# Nanobody substitutions against a winged helix-turn-helix regulator

The target was a winged helix-turn-helix transcriptional regulator from Actinomycetes.

Target sequence: MRVWQCEHVHPAAPSTYDDAAELLKALAHPLRLLLIHELADGPRCVHELVTTSGAAQPLVSQHLKVLRGARVVTSRRRAREVVYALADEHVIHIAADAVRHSQEEHP

Starting nanobody: EVKLVESGGGLVQPGGSLRLSCAASGSGSNLEIMGWYRQTPGKQRDLVADILSTGDADYGDSVKGRFTISRDNTKNTVYLQMNSLKPEDTAVYYCYGVGRYLDDYWGQGTQVTVSS

Backbone model:
């Protein structure tokens, strides 16, 4: 609560927000938001994400590469597959709040 | 801190079986990936098998069909059933765990020796 009053970054040049803007651009796609949601409960292999998303594997892989490039997700090799995980819990909150906000009743 | 405690290693004859267990305890012990690596003297650790909290299992080529990995998420424990053991399976077997953000945890290792 009081963190908002004492710890805000001072207003500065627009470049202060460049990394945050790039993060938001990486989240700005329905399938990427869905993939983040699926990864919120832990690491998943690509084939698991294909199954739960219902999207074709090349498309899932393409969007995972976008998320990895933006450092939203990380990955690790197994013997035959790659497993993906969220880089931290902050992205979960950002994505969940965006979805929740979009679903609120608007006057 | 997460602690991984292995058990079940030992000496066994070729063609025999052995069951390894590894229990995770401590803060963050509900690991998302659990598994086993093995190391022979002078070589790098090789992935033997791993299993996700979802139950999705993966195996190294040299152990497929002979080893079975399983886990009990309520006990934070992973098991490795090793059947049809060969002398080349002789190694130190390390329990291995990975947290939600792919942070790594290692056990101290247990010796498996396959010899007549």
């Amino acid at each position: 609560m009081r963190v908002w009053q004492c710890e805000h970054v001072h207003p500065a040049a627009p470049s202060t927000y460049d990394d945050a803007a790039e993060l938001l651009k990486a989240l700005a796609h329905p399938l990427r938001l869905l993939l983040i949601h699926e990864l919120a409960d832990g690491p998943r292999c690509v084939h698991e994400l294909v199954t739960t998303s219902g999207a074709a594997q090349p498309l899932v892989s393409q969007h995972l590469k976008v998320l990895r490039g933006a450092r939203v997700v990380t990955s690790r090799r197994r013997a035959r597959e790659v497993v993906y995980a969220l880089a931290d819990e902050h992205v979960i909150h950002i994505a969940a709040d965006a979805v929740r906000h979009s679903q609120e009743e608007h006057p | 801190e997460v602690k991984l405690v292995e058990s079940g290693g030992g000496l066994v004859q070729p063609g025999g079986s052995l069951r390894l267990s590894c229990a995770a305890s401590g803060s963050g012990s509900n690991l998302e990936i659990m598994g086993w690596y093995r190391q022979t003297p002078g070589k790098q650790r090789d992935l033997v098998a791993d299993i996700l909290s979802t139950g999705d299992a993966d195996y190294g080529d040299s152990v497929k069909g002979r080893f079975t990995i399983s886990r009990d998420n309520t006990k934070n424990t992973v098991y490795l059933q090793m059947n049809s053991l060969k002398p080349e399976d002789t190694a130190v077997y390390y329990c291995y765990g990975v947290g939600r953000y792919l942070d790594d945890y290692w056990g101290q290792g247990t010796q498996v020796t396959v010899s007549s």

The site on the target included an arginine-rich strand and loop (Arg76, Arg78, Arg80), a loop around Pro43, and the stretch from Val83 to Ile92. Numbering is sequential along each chain, not an antibody scheme. All structures and outcomes were computed predictions, untested by experiment. Each variant was built on the best design so far and compared with it.

## Aspartate 58 to tyrosine

The predicted outcome was a large loss of binding. In CDR2, Asp58 had hydrogen-bonded to the backbone of target Ala79 and Arg80. The variant could not be placed confidently, suggesting that the starting interface relied on those bonds.

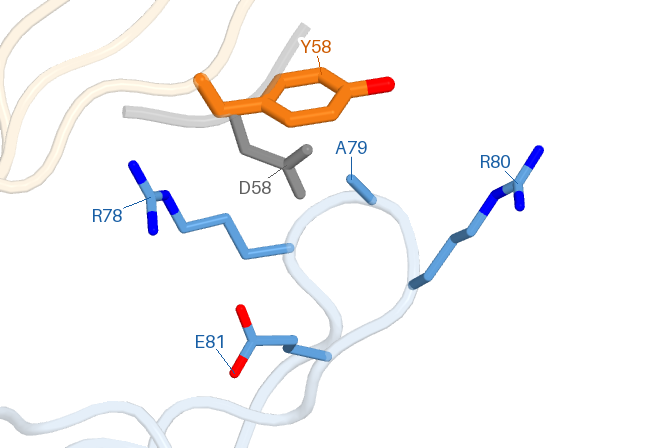
Aspartate 58 to tyrosine near target Arg78 to Glu81, with the old side chain gray, the new one orange and target residues blue. Dashes in these pictures mark polar contacts in a single prediction; the discussion ignores those that don't recur across predictions.

## Arginine 100 to phenylalanine, tyrosine 101 to leucine

The modelled effect on binding was negative. In CDR3, Phe100 traded a hydrogen bond to the target's Ala40 backbone for packing, while Leu101 only grazed target Leu86 to Asp88, where tyrosine had rested. Either loss may have outweighed the new packing.

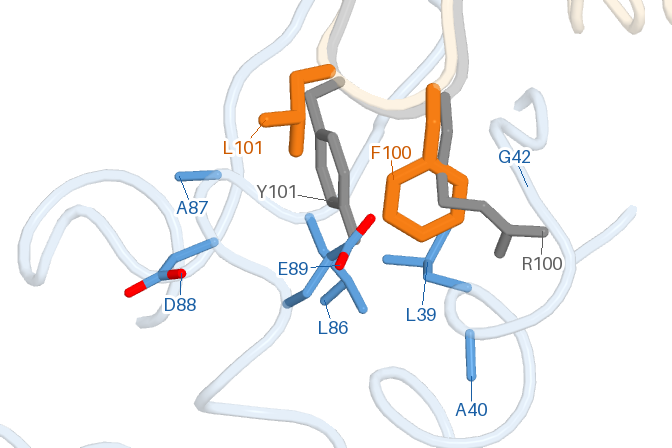
Arginine 100 to phenylalanine and tyrosine 101 to leucine, near target Ala40 and Leu86 to Glu89.

## Aspartate 50 to glutamate, tyrosine 101 to lysine

The predicted complex seemed far more loosely bound, with no reliable pose. Glutamate lengthened the acid that had paired with target Arg78, and lysine removed the ring lying against target Leu86 to Glu89. Their effects could not be separated.

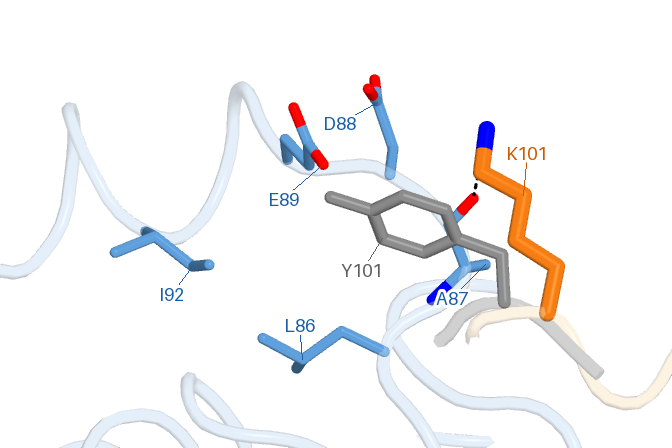
Tyrosine 101 to lysine, near target Leu86 to Glu89.

## Threonine 54 to aspartate, leucine 102 to lysine

Against the best design so far, predicted binding was far worse, and the pose was uncertain. Thr54 had hydrogen-bonded to target Glu48, which could repel aspartate. Leu102 had packed against target Pro43 and Ala85, plausibly poor neighbours for a charge.

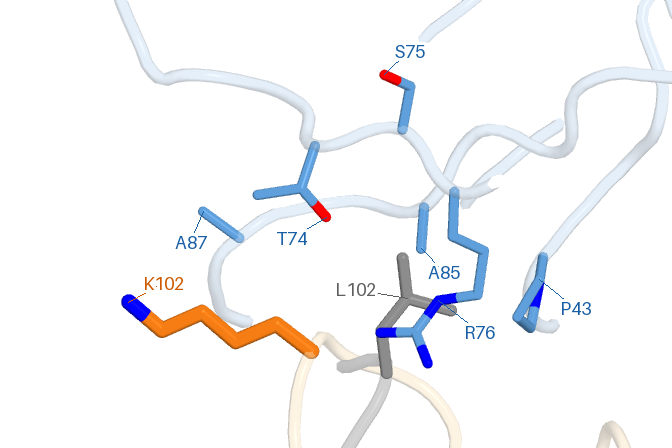
Leucine 102 to lysine, near target Pro43, Thr74 and Ala85.

## Aspartate 50 to asparagine, tyrosine 101 to histidine

The computed result was a large loss, without a dependable pose. The pair removed a negative charge facing target Arg78 and shrank the ring beside target Leu86 to Glu89, perhaps weakening two anchors at once.

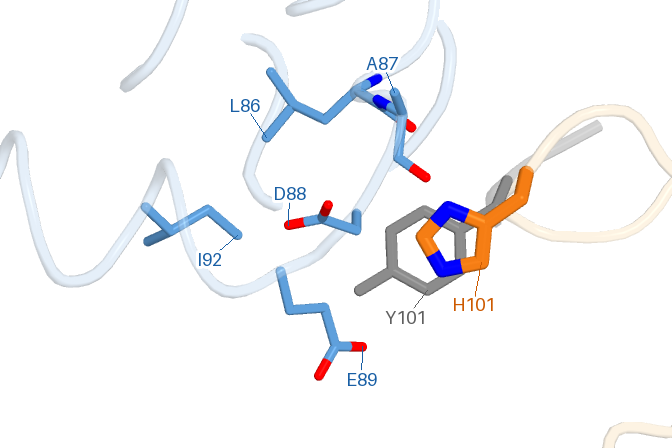
Tyrosine 101 to histidine, near target Leu86 to Glu89.

## Aspartate 50 to asparagine

Alone, this substitution had a negative effect on predicted binding and left the pose uncertain. Asparagine resembles aspartate in shape but is neutral, so the salt bridge to target Arg78 probably mattered. The previous variant's steeper loss implied that binder His101 had added harm.

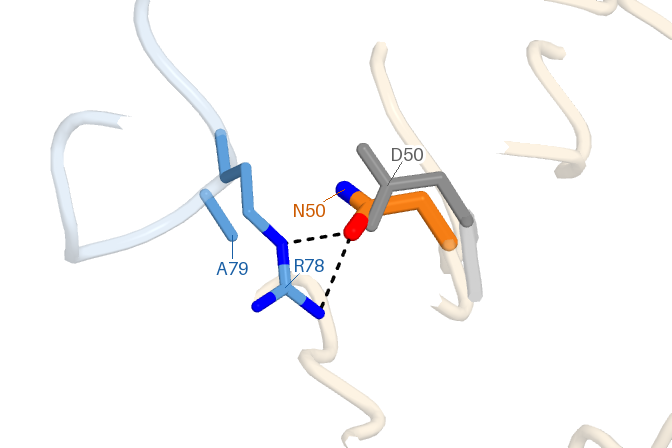
Aspartate 50 to asparagine, near target Arg78 and Ala79.

## Aspartate 58 to leucine

The modelled complex seemed much more loosely bound. Leucine's side chain cannot hydrogen-bond to the backbone of target Ala79 and Arg80, a possible explanation in this design, although no trustworthy pose emerged.

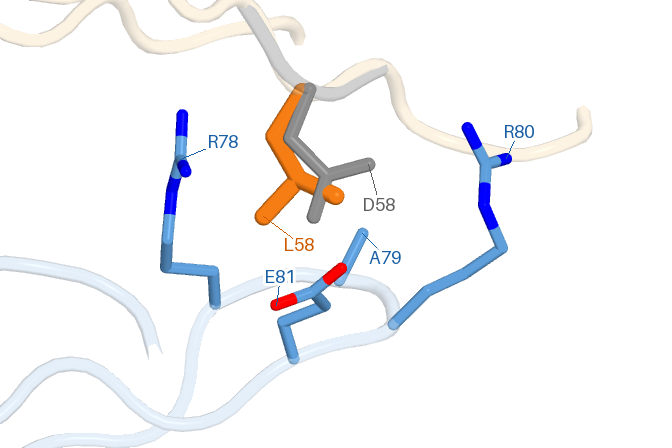
Aspartate 58 to leucine, laid onto the earlier design's pose near target Arg78 to Glu81.

## Isoleucine 51 to glutamine, aspartate 104 to glutamate

This variant was predicted to bind better, and both substitutions were carried forward. Binder position 51 still only brushed target Arg78, and Glu104 kept the salt bridge to target Arg76. The longer acid may have reached more comfortably, but the unchanged contacts did not explain the gain.

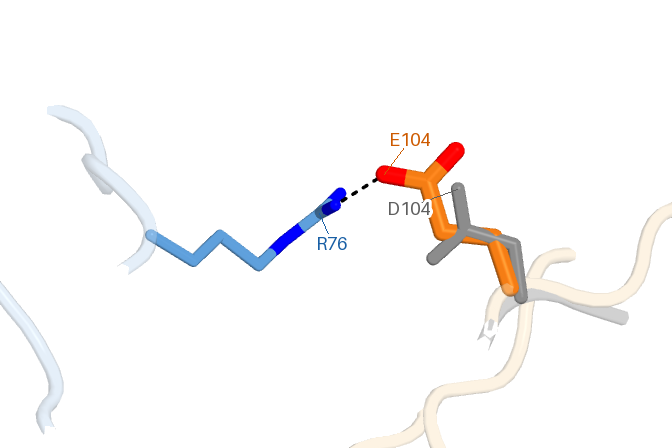
Aspartate 104 to glutamate, near target Arg76.

## Aspartate 50 to asparagine, tyrosine 101 to threonine

The outcome was a large predicted loss, with no confident placement. Asparagine again removed a charged partner of target Arg78, while threonine was probably too small to cover target Leu86 to Glu89 as the ring had.

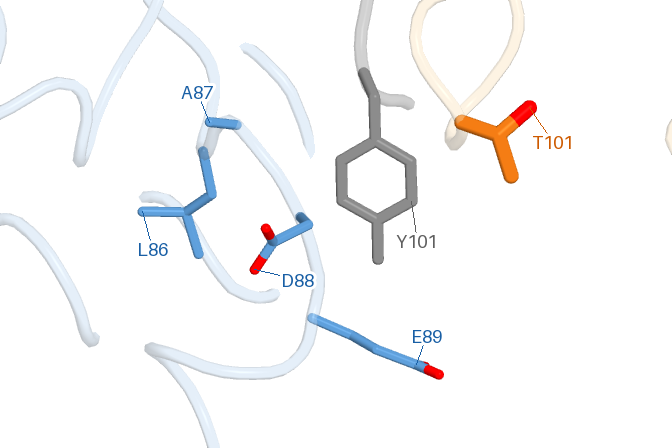
Tyrosine 101 to threonine, laid onto the earlier design's pose near target Leu86 to Glu89.

## Glutamate 32 to tyrosine, tyrosine 96 to glutamate

The computed effect on binding was positive, and both were kept. In CDR1, Tyr32 retained packing on target Pro43 and reached Val83 too. Glu96 replaced packing against target Arg76 with a salt bridge. Either could have helped, even as binder Leu47 and Asp50 lost packing on target Arg78.

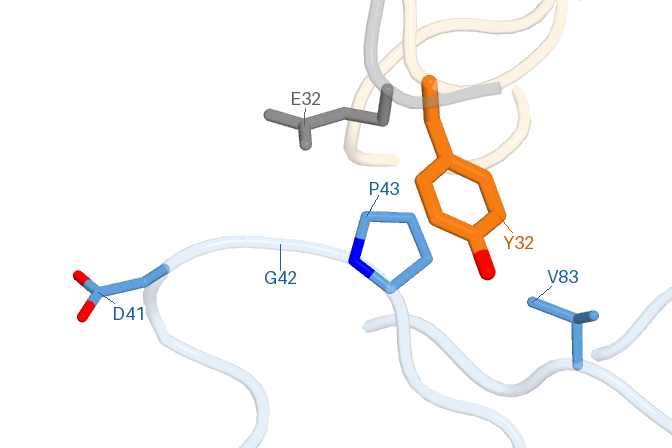
Glutamate 32 to tyrosine, near target Pro43 and Val83.

## Alanine 57 to proline

The predicted complex seemed more loosely bound. Both residues scarcely touched target Arg78, but binder Asp56 lost its salt bridge to it, and binder Tyr32 and Leu102 left target Val83. Proline's constrained backbone may have shifted CDR2.

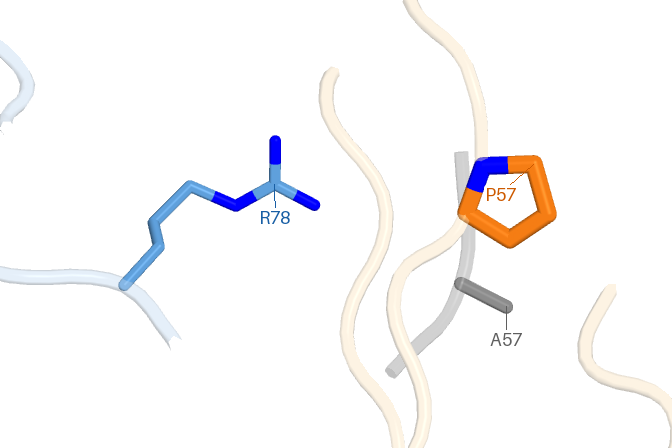
Alanine 57 to proline, near target Arg78.

## Aspartate 103 to lysine

Modelled binding was better, making this the best design so far. Neither side chain contacted the target steadily. However, binder Tyr32 gained packing on target Arg44 and hydrogen bonds to target Glu48 and the Cys45 backbone, while binder Tyr37 lost its bond to target Arg76. The benefit was presumably indirect.

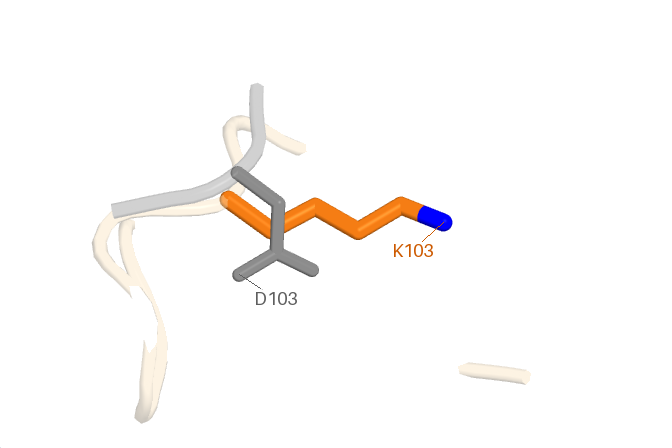
Aspartate 103 to lysine, with no target residue close enough to draw.

## Aspartate 58 to tyrosine, revisited

This time the predicted outcome was a wash, and aspartate stayed. By now Asp58 only packed against target Ala79, as did tyrosine. With no backbone hydrogen bonds left to lose, and more support elsewhere, the design apparently tolerated a previously damaging substitution.

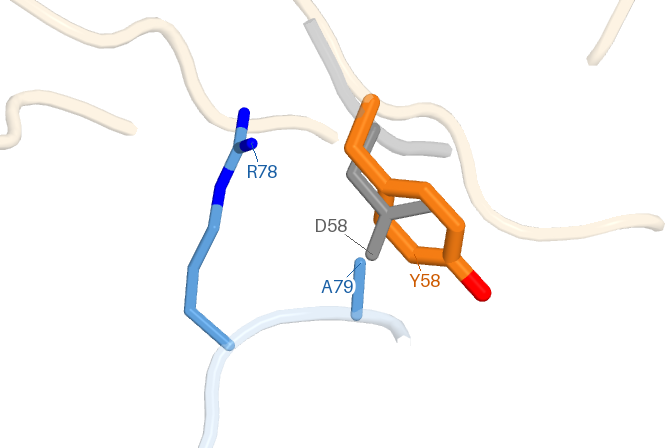
Aspartate 58 to tyrosine, near target Arg78 and Ala79.

## Arginine 100 to lysine

The expected effect on binding was neutral, and arginine stayed. Lysine preserved the hydrogen bond to the target's Ala40 backbone and the packing on its Asp41, suggesting that either long, positive donor served.

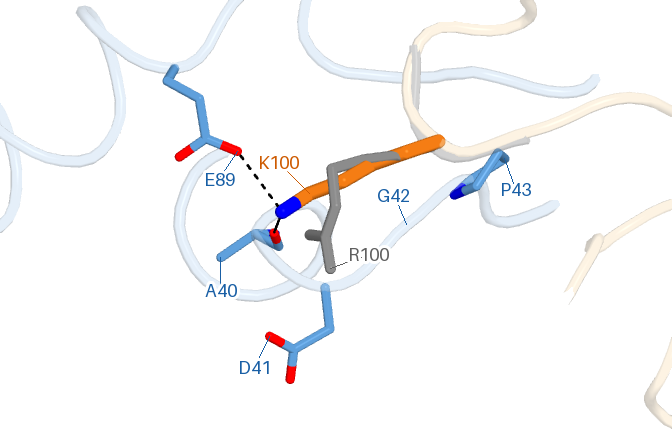
Arginine 100 to lysine, near target Ala40 and Asp41.

## Tyrosine 32 to aspartate, alanine 57 to proline

The computed complex seemed more loosely bound. Asp32 kept only target Pro43, giving up tyrosine's wider packing and hydrogen bonds, and binder Asp56 again lost its bridge to target Arg78. Proline had already hurt alone, so aspartate's share was unclear.

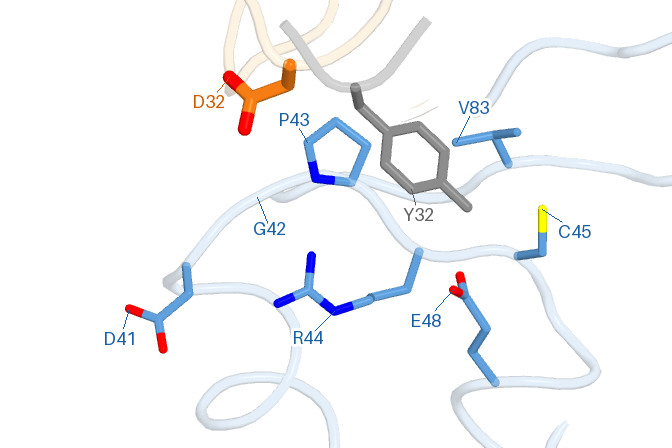
Tyrosine 32 to aspartate, near target Pro43, Cys45, Glu48 and Val83.

## Threonine 54 to tyrosine, glycine 99 to leucine

Predicted binding was far worse than for the best design so far. Before and after, these positions only skimmed target Glu48 and Pro43, respectively. Binder Tyr32 lost its hold on target Arg44 and Cys45, so added bulk may have displaced the loops, though the contacts hardly explained so large a drop.

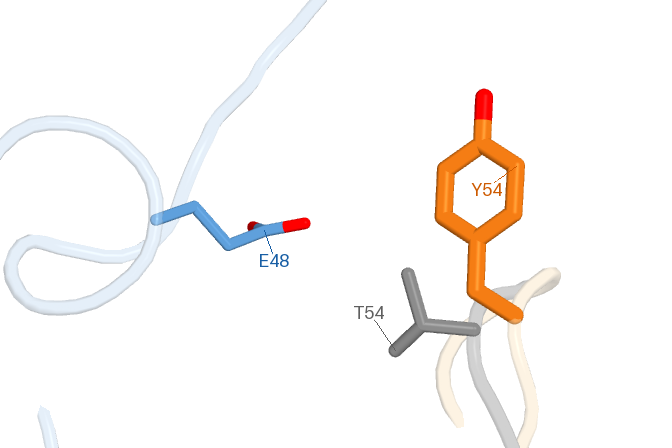
Threonine 54 to tyrosine, near target Glu48.

## Tyrosine 101 to phenylalanine, leucine 102 to alanine

The predicted outcome was a gain, and both were kept. Phe101 still covered target Leu86 to Glu89 and added Ile92, a nonpolar partner suited to a ring without a hydroxyl. Ala102 met target Trp4 in place of leucine's partners, Pro43, Thr74, Ser75 and Ala85. Neither substitution was tested alone.

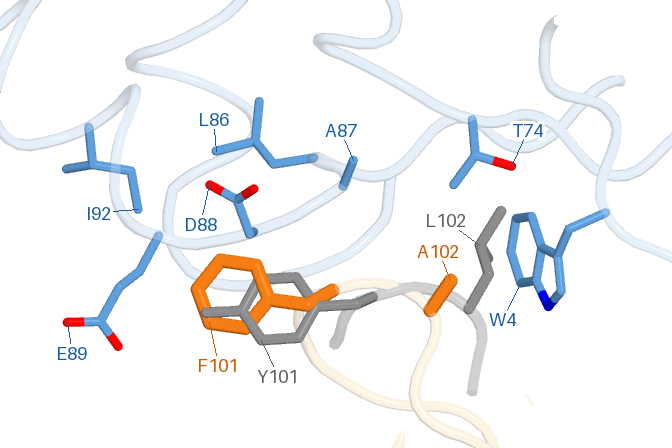
Tyrosine 101 to phenylalanine and leucine 102 to alanine, near target Trp4, Leu86 to Glu89 and Ile92.

## The resulting design

That last variant was the best overall, predicted to bind far better than the start and modelled with a confident interface. It carried Tyr32, Gln51, Glu96, Phe101, Ala102, Lys103 and Glu104.

Final sequence: EVKLVESGGGLVQPGGSLRLSCAASGSGSNLYIMGWYRQTPGKQRDLVADQLSTGDADYGDSVKGRFTISRDNTKNTVYLQMNSLKPEDTAVYYCEGVGRFAKEYWGQGTQVTVSS

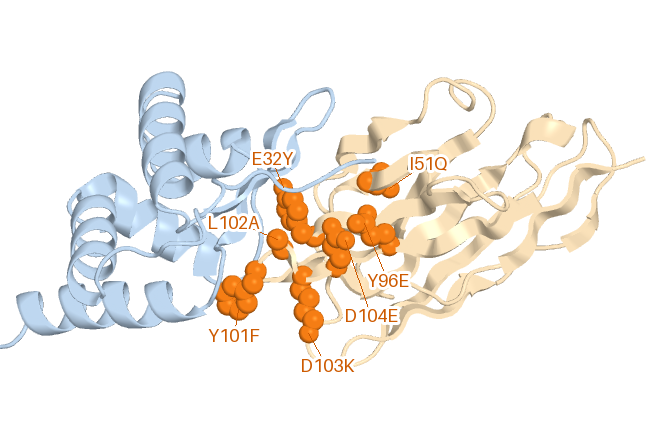
The final complex, with the target pale blue, the binder pale orange and substituted side chains as orange spheres.

## What this target wants from a binder

The predictions favored acids facing the target's arginines: binder Asp50 and Asp56 at Arg78, and binder Glu96 and Glu104 at Arg76. In the final model, binder Asp50 and Asp58 also paired with target Arg2.

They also favored two aromatic anchors on the binder: Tyr32, packing and hydrogen-bonding around target Pro43 and Glu48, and phenylalanine or tyrosine at 101, against target Leu86 to Glu89. Binder position 100 accepted arginine or lysine, alanine suited 102 alongside Phe101, and lysine outdid aspartate at 103 without steady contact.

The predictions disfavored neutralizing binder Asp50, proline at 57, and replacing Asp58 while it bonded to the target's backbone. Smaller or charged residues at 101, lysine at 102, aspartate or tyrosine at 54, and leucine at 99 also looked unfavorable, although that evidence came only from paired substitutions.